The target is an Asp23/Gls24 family envelope stress response protein from Actinomycetes.

Here is its sequence: MTITAASAVLIRERVLSVDGVADLHAGTFGEIATHLPGRRVNGVRVGRSGVEIHVVTYLDVDVAGVARNVRAAAVSAAPGAIGYTVVVEDVVARQDFRVAVADSGRGTFTETSQS

And here is the starting minibinder: SEEELLRMKAEAQNKAAILMKGKNKLMGEAQEAMAKGPGVLSKKEEKEIAQTLAQLAREYTYHDNIIAESEQELEEIAAQ

Backbone model:
């Protein structure tokens, strides 16, 4: 296998640059990781079936597009694996999601009530 | 076999579409509830909705991975 544990570092960097990715996800129990001397790369697991990439996305994104872009980023970072599996483990609101909804609700109610 | 790969891809595409439709519906319902005002959804309810959306996204990516793998194998067959 040409994919090494060191490749996980580049995979992480490329995946975090994909639009819509909020973070990598280490799994419910912290089990999804690649271990290197003196460091740990969460959310990337390299094994017999290829590369697994586990991520958190934002709520308001095209999950299908994000997943395909994450897969492409992993292929670009570490070509030659027998497979690339992307798992969306969690979905989170952007910090401004609740503010945006509240602002929309206020404006909507105000316009509707006065019309 | 090519026939089996096409069947697997089509089945995964159908399941992925159903999951995406479900995710979009739940998101729309949550946004409508939040637009009615603060406090309509409890914090617990908001967390449960986010967890359900995450589960739907996870199940979607399971089928999306099957689609991608099937497409790659089909391309390899076509290149022969």
């Amino acid at each position: 296998m040409t994919i090494t544990a060191a490749s996980a570092v580049l995979i992480r960097e490329r995946v975090l640059s994909v639009d819509g990715v909020a973070d990598l996800h280490a799994g419910t129990f912290g089990e999804i990781a690649t271990h290197l001397p003196g460091r740990r790369v969460n959310g990337v697991r390299v094994g017999r079936s290829g590369v697994e990439i586990h991520v958190v996305t934002y709520l308001d994104v095209d999950v299908a597009g994000v997943a395909r872009n994450v897969r492409a980023a992993a292929v670009s970072a570490a070509p030659g694996a027998i497979g690339y599996t992307v798992v969306v483990e969690d979905v989170v609101a952007r910090q401004d999601f609740r503010v945006a909804v509240a602002d929309s609700g206020r404006g909507t109610f105000t316009e509707t009530s006065q019309s | 076999s090519e026939e089996e790969l096409l069947r697997m891809k089509a089945e995964a595409q159908n399941k992925a579409a159903i999951l995406m439709k479900g995710k979009n519906k739940l998101m729309g319902e949550a946004q409508e509830a939040m637009a009615k005002g603060p406090g309509v959804l409890s914090k617990k309810e908001e967390k449960e909705i986010a967890q359900t959306l995450a589960q739907l996204a996870r199940e979607y990516t399971y089928h999306d991975n099957i689609i991608a793998e099937s497409e790659q194998e089909l391309e390899e067959i076509a290149a022969q």

Every structure and effect that follows comes from computation, and none has been measured in the lab.

We begin with E46N, in the binder's second helix, and the predicted effect is negative. Glu46 forms a salt bridge with the target's Arg98, which a shorter, neutral asparagine cannot do. That loss may contribute, but the variant cannot be placed reliably on the target, so the cause is uncertain. The starting design remains the template, meaning the best design so far, on which the next mutation is made.

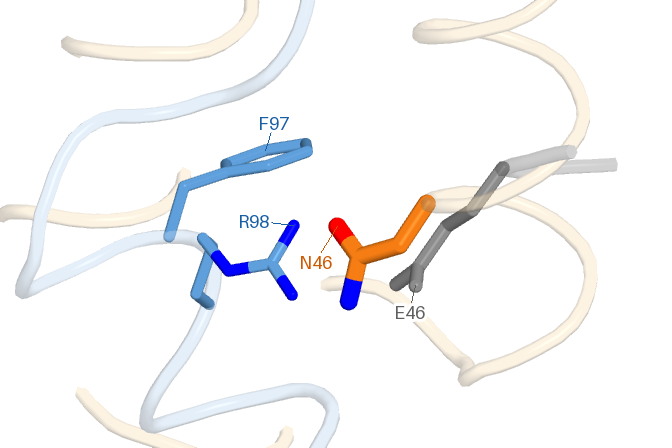
E46N near the target's Phe97 and Arg98, with the old side chain in gray, the new one in orange and target residues in blue. These views use one predicted model apiece and draw its polar contacts as dashes; the text goes by what most predictions agree on, which may be fewer bonds.

Round two makes M20L in the first helix, and it ranks far better. Met20 only grazes the target's Val63 and Ala64, whereas leucine settles against Ala64. Hydrogen bonds to the target's backbone also appear, from the binder's Lys23 to Val61 and from its Gln72 to Ile82. The benefit may therefore lie in how the whole binder sits, more than in the local contact. Leu20 goes into the template.

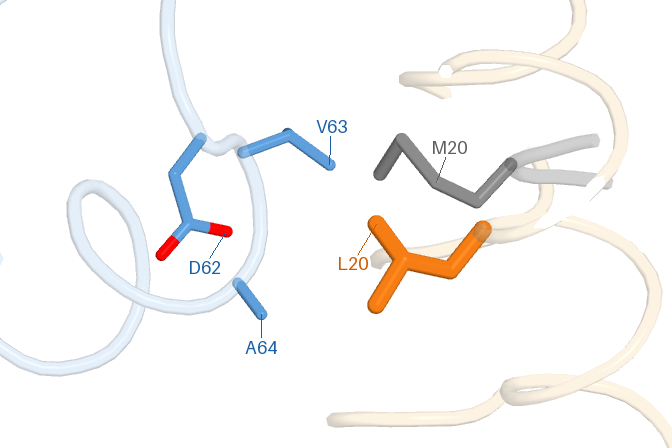
M20L beside the target's Asp62, Val63 and Ala64.

Next is A57L, in the second helix, which comes out far behind in the prediction. Ala57 rests its methyl group on the target's Val88. Leucine reaches Val63 and Val91 instead, and the binder moves. Its first helix picks up contacts with the target's Arg98 and Val101, but its Lys23 leaves Val63, and its Thr61 loses a hydrogen bond to the Val88 backbone. The likely reading is that the helix lies too close to the target here to accommodate a large side chain.

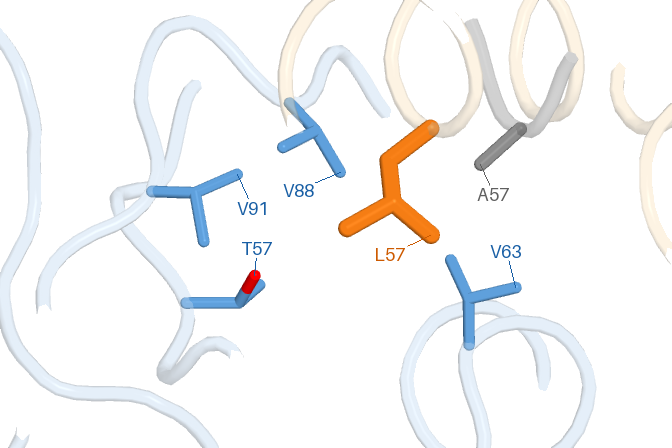
A57L among the target's Thr57, Val63, Val88 and Val91.

With K23Y, in the first helix, the predicted effect is positive. Both side chains lie against the target's Val63, but the hydrogen bond moves from the backbone of Val61 to that of Leu59, in the same target loop. A rigid ring tipped with a hydroxyl may suit this mix of nonpolar surface and exposed backbone better than a flexible, charged lysine. The binder's Ala54 loses touch with the target's Val91, and the template now carries Leu20 and Tyr23.

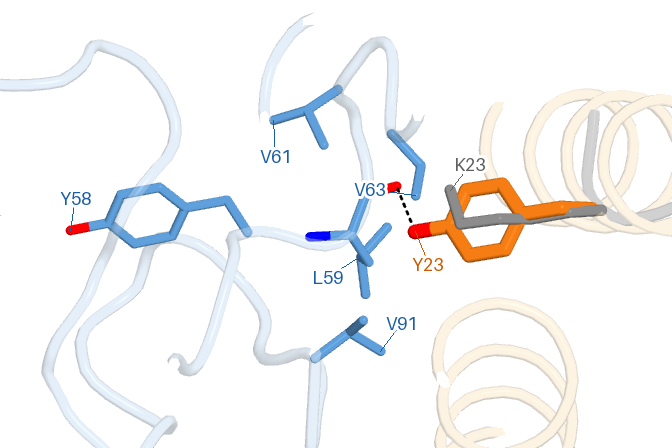
K23Y with the target's Leu59, Val61 and Val63.

Round five, Y60L in the second helix, is computed to be strongly unfavorable. Tyr60 spans Val63 and Ala64 on a target helix, and leucine keeps only Ala64. The binder shifts, making new contacts with the target's Val101 and Glu111. In exchange, its Ala57 comes off Val88, its Asp64 loses a salt bridge to Arg71, and its Gln72 releases Ile82. The broad aromatic side chain seems to help hold the second helix in position.

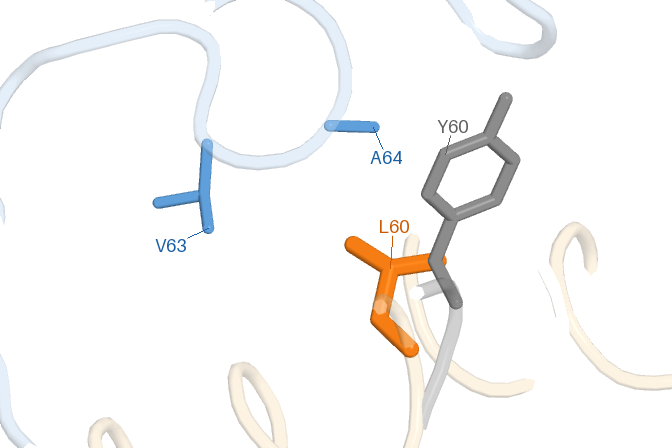
Y60L facing the target's Val63 and Ala64.

Back on the first helix, M27A ranks about level with the template. Met27 covers the target's loop residues Leu59 and Asp60, while alanine hardly reaches Leu59. The binder also loses the Tyr23 hydrogen bond and the contact of Tyr60 with Val63. However, its Gln31 moves onto Leu59 and Asp60, and its Leu53 meets Val91, which may make up the difference. The template stays as it is.

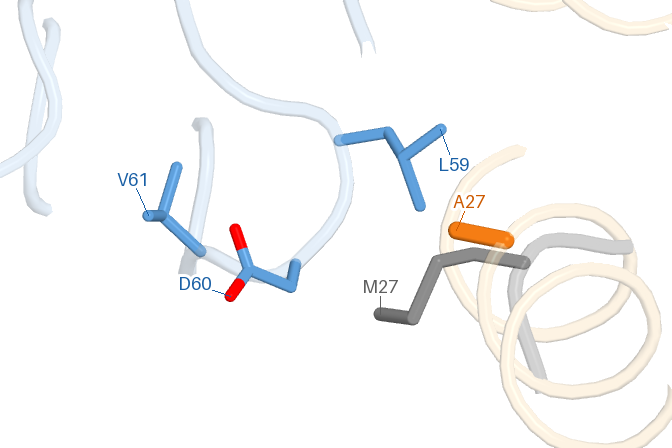
M27A alongside the target's Leu59, Asp60 and Val61.

Now take N65L, in the second helix: it ranks far worse. Asn65 hydrogen-bonds to the target's Arg71 and to the backbone of Val86, and leans on Thr85 in the same strand. Leucine is of similar size, but its side chain can neither donate nor accept a hydrogen bond. No dependable binding position emerges, so we can only infer that those polar links are what it lacks.

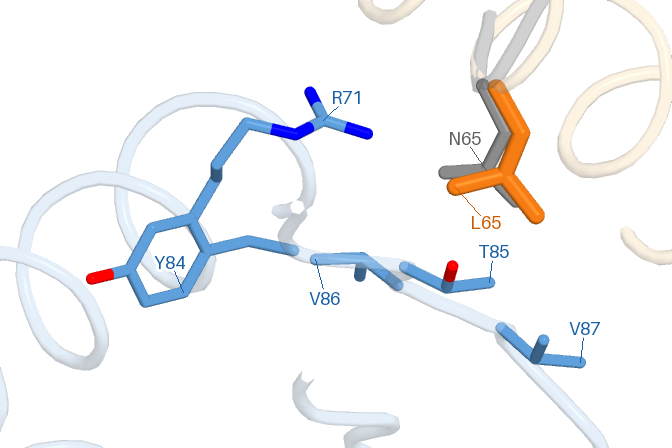
N65L laid onto the earlier design's pose, near the target's Arg71, Thr85 and Val86.

Round eight combines L53F+R58L+Y60F, all in the second helix, and comes out behind in the prediction. Phe53 engages the target's Leu59 and Phe97, where Leu53 only skims Leu59 and Val91. Phe60 keeps the tyrosine's contacts with Val63 and Ala64, and other binder residues gain contacts with Arg98 and Val101. Leu58, though, merely brushes the target's Val87 and Val88, giving up the arginine's salt bridge and backbone hydrogen bond to Glu89. That is a plausible cost, but we cannot separate the three mutations.

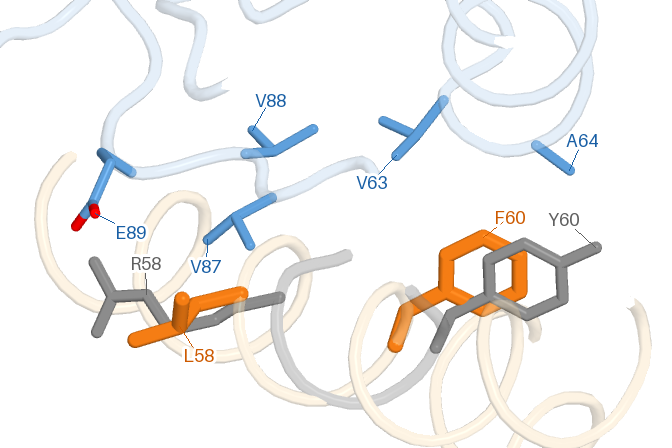
Y60F and R58L with the target's Val63, Ala64, Val87, Val88 and Glu89.

For L20D, in the first helix, the predicted effect is roughly neutral. In the current template, Leu20 has only a glancing contact with the target's Val63 and Ala64. Aspartate brings a negative charge close to the target's Asp62, which should be repulsive, while the binder's Ala57 gains a contact with Val63. The contacts do not really explain this tolerance, but it warns us against treating position 20 as a hydrophobic anchor. We keep leucine.

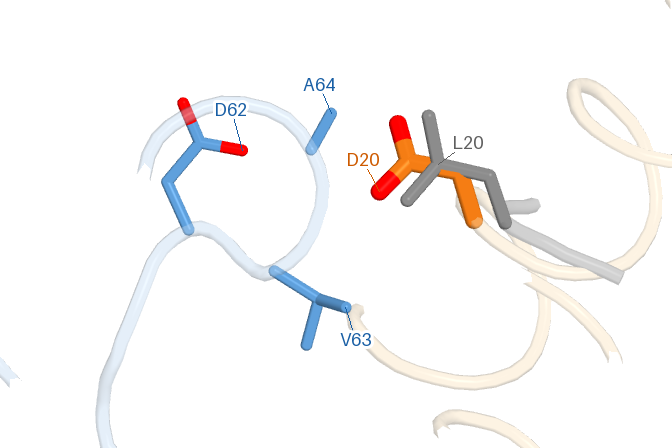
L20D next to the target's Asp62, Val63 and Ala64.

D64S, in the second helix, is computed to be unfavorable. The binder's Asp64 pairs with the target's Arg71, and a small, uncharged serine scarcely reaches that arginine. The binder's Ala68 also loses contact with Arg71, as does its Tyr60 with Val63. The charge pair probably helps keep this stretch close to the target's helix.

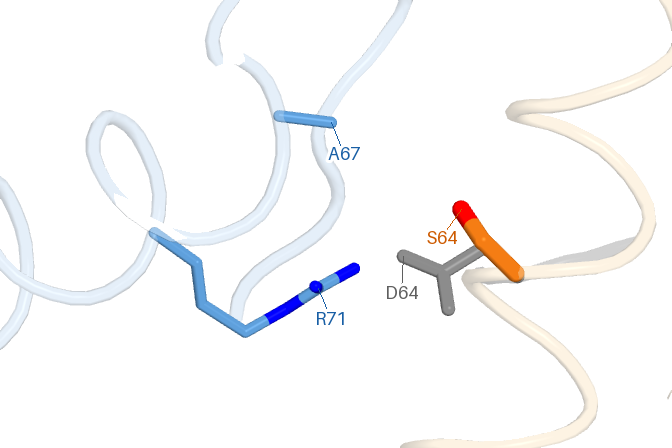
D64S opposite the target's Ala67 and Arg71.

In round eleven, Y60Q ranks far worse. Glutamine puts a flexible, polar side chain where the tyrosine ring covers the target's Val63 and Ala64, and the modelled complex is too uncertain to show new contacts. Taken with Y60L, this suggests that the nonpolar patch prefers a broad ring. Phenylalanine has appeared only in a combination, so the value of the hydroxyl remains open.

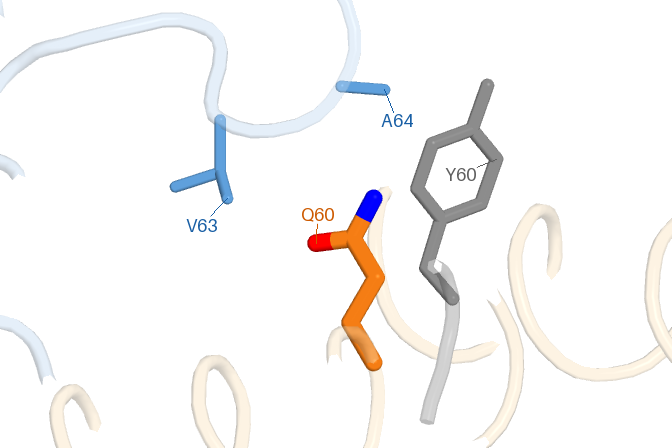
Y60Q by the target's Val63 and Ala64.

Then comes L20M+K47E+A57I, spanning both helices, with a strongly negative predicted effect. There is no trustworthy placement to inspect, so we reason from the template. There, Lys47 has no stable partner, Leu20 is just within reach of the target's Val63 and Ala64, and Ala57 sits on Val88. Restoring Met20 undoes an earlier gain, and isoleucine adds bulk where leucine fared badly. Either could hurt, and the charge reversal cannot be ruled out.

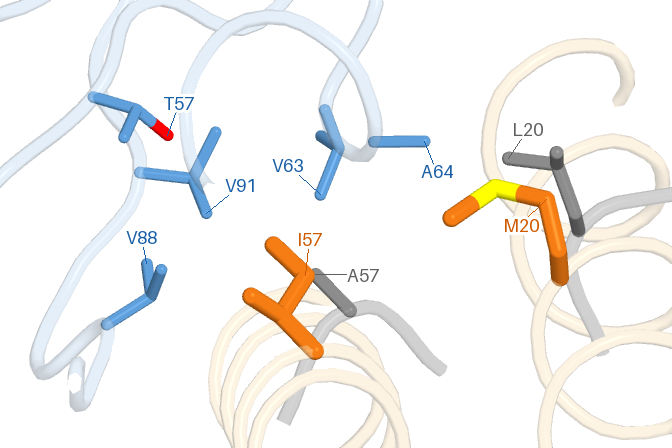
A57I and L20M with the target's Val63, Ala64, Val88 and Val91.

Round thirteen tries N65S, which comes out well behind in the prediction, by a large margin. Serine keeps the contact with the target's Thr85 and the hydrogen bond to the Val86 backbone, but drops the bond to Arg71. Farther away, the binder's Tyr23 and Gln72 lose their hydrogen bonds, and its Tyr60 leaves Val63. Polarity alone is apparently not enough: the asparagine amide can bridge the target's strand and helix, and the shorter hydroxyl seems unable to.

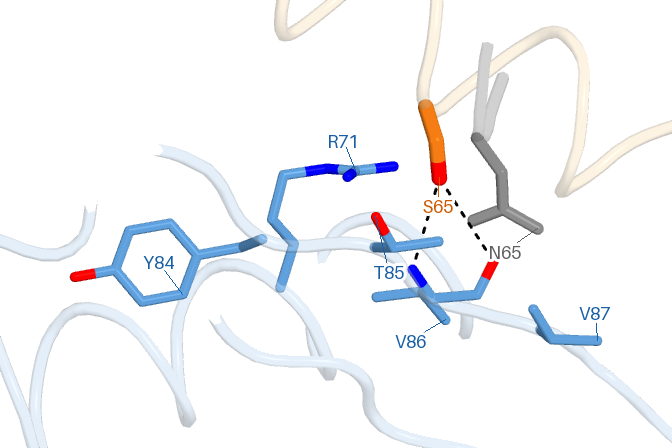
N65S near the target's Arg71, Thr85 and Val86.

The combination M27S+E46I+A68V is computed to be favorable. In the first helix, Ser27 trades methionine's packing against the target's Leu59 and Asp60 for a hydrogen bond to the Leu59 backbone, which the binder's Tyr23 gives up. In the second, Glu46 has no lasting contact by now, and Ile46 lightly touches the target's Leu59 and Ala93. Val68 lies against Arg71, as alanine does.

Elsewhere, the binder's Gln31 gains the target's Asp60 and its Leu53 and Ala54 gain Val91, while its Tyr60 loses Val63. A closer fit around the target's loops may be the reason, though no single mutation can take the credit. All three enter the template.

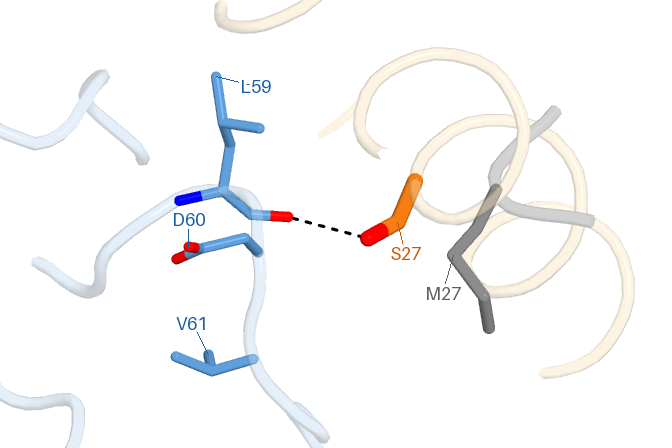
M27S beside the target's Leu59, Asp60 and Val61.

A54G, in the second helix, leaves the ranking essentially unchanged. Ala54 nestles against the target's Asp90 and Val91, while glycine makes only faint contact along the strand from Val88 to Val91. A backbone-to-backbone hydrogen bond appears between the binder's Arg58 and the target's Val88, perhaps offsetting the lost methyl group. Alanine stays in the template.

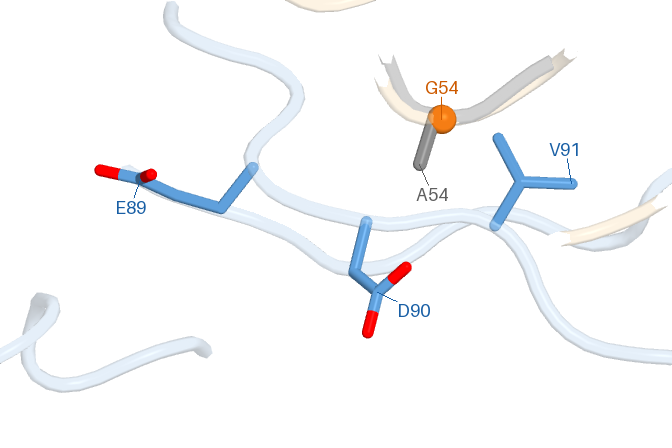
A54G against the target's Glu89, Asp90 and Val91.

In round sixteen, K36R+A57I+R58E ranks far worse. Lys36, in the first helix, has no consistent contact to lose. Ile57 may crowd the place where alanine meets the target's Val88, and Glu58 replaces the positive partner of the target's Glu89 with a like charge. Both are reasonable suspects, but the mutations come together and the variant's position on the target is unresolved.

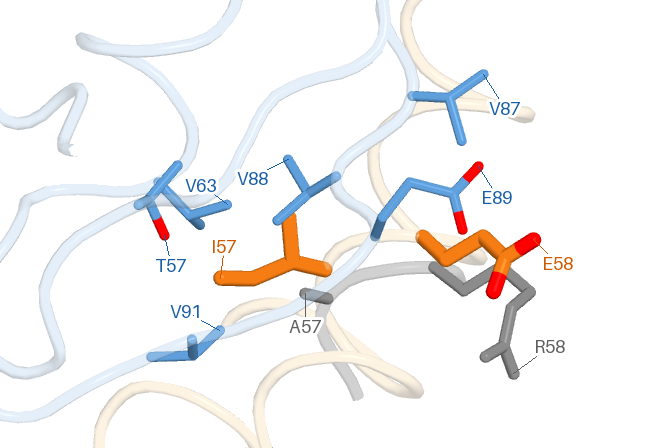
A57I and R58E with the target's Val63, Val88, Glu89 and Val91.

L53M, in the second helix, comes out about even in the prediction. Methionine touches the same target residues as leucine, Leu59 and Val91. This spot appears to accept either medium-sized hydrophobic side chain, and the template retains Leu53.

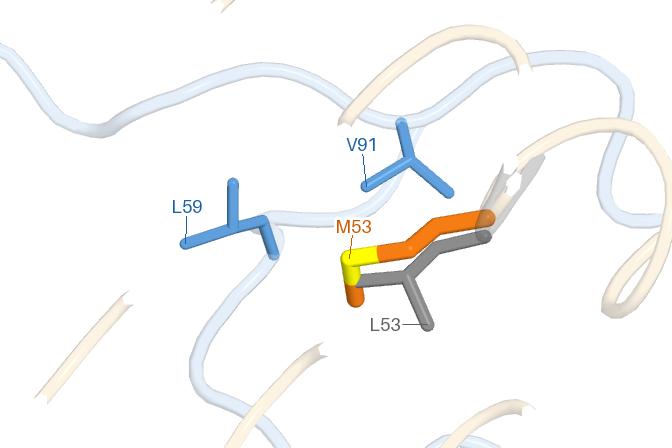
L53M near the target's Leu59 and Val91.

Round eighteen makes K36N+A54Y+A57I, computed to be strongly unfavorable. The binder's position 36 still has no regular partner. Tyr54 keeps the target's Asp90 and Val91 and adds Glu89, including a hydrogen bond to its backbone, while Ile57 adds Val63 and Val91 to Val88. Yet the binder is displaced. Despite gains at its Tyr23, Tyr60 and Thr61, its Leu20 leaves Ala64, its Leu53 leaves Val91, and its Arg58 loses the bond to the Glu89 backbone. The added bulk probably forces a poorer overall fit, so new contacts alone are no sign of improvement.

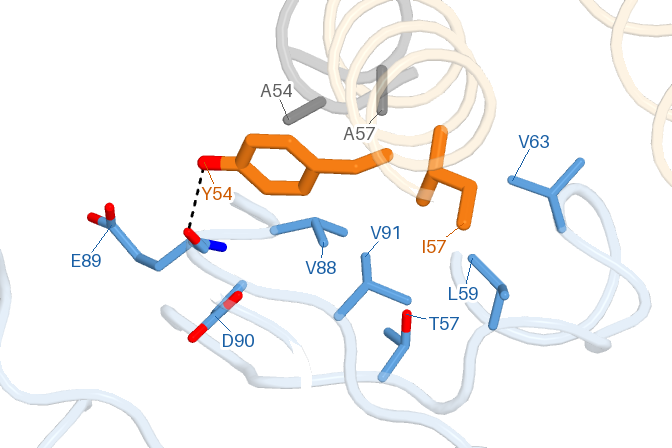
A54Y and A57I among the target's Val63, Val88, Glu89, Asp90 and Val91.

The best design overall is the template from round fourteen. It carries M20L+K23Y+M27S+E46I+A68V, ranks far better than the start, and has a confidently predicted interface.

Its sequence is: SEEELLRMKAEAQNKAAILLKGYNKLSGEAQEAMAKGPGVLSKKEIKEIAQTLAQLAREYTYHDNIIVESEQELEEIAAQ

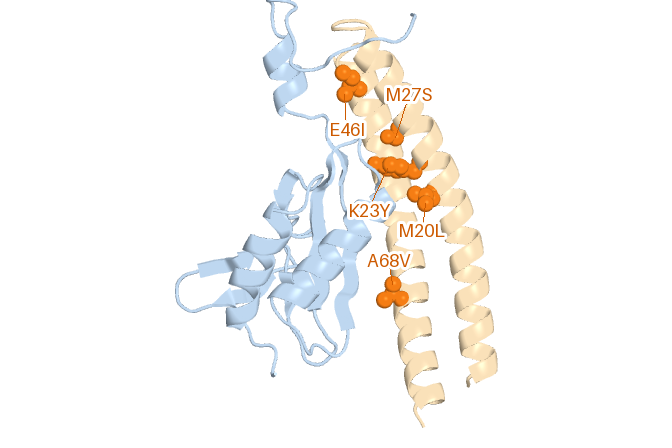
The whole final complex, with the target in pale blue, the binder in pale orange and the side chains that differ from the start as orange spheres.

So what does this target want from a binder? The predictions favor a second helix that lies close along the target's strand from Thr85 to Val91 while also reaching the helix bearing Ala64 and Arg71. On the binder, that means a small alanine at 57, an aromatic ring at 60, with tyrosine the best supported, a negative charge at 64, and asparagine at 65 to link Arg71 with the Val86 backbone. The binder's Arg58 complements Glu89, though it is changed only in combinations. Its Thr61 and Gln72 supply further hydrogen bonds to the target's backbone and are never varied.

On the first helix, the predictions favor leucine over methionine at 20, although aspartate does about as well, and tyrosine over lysine at 23, against the target's Val63. Ser27 is favored as a set with Ile46 and Val68 on the second helix. There is some freedom at 27, where alanine matches methionine, at 53, which takes leucine or methionine, and at 54, which takes alanine or glycine.

What the predictions argue against is enlarging position 57, removing the ring at 60, replacing Asn65 with a nonpolar or shorter side chain, and giving up the charge at 64 or, less certainly, at 58.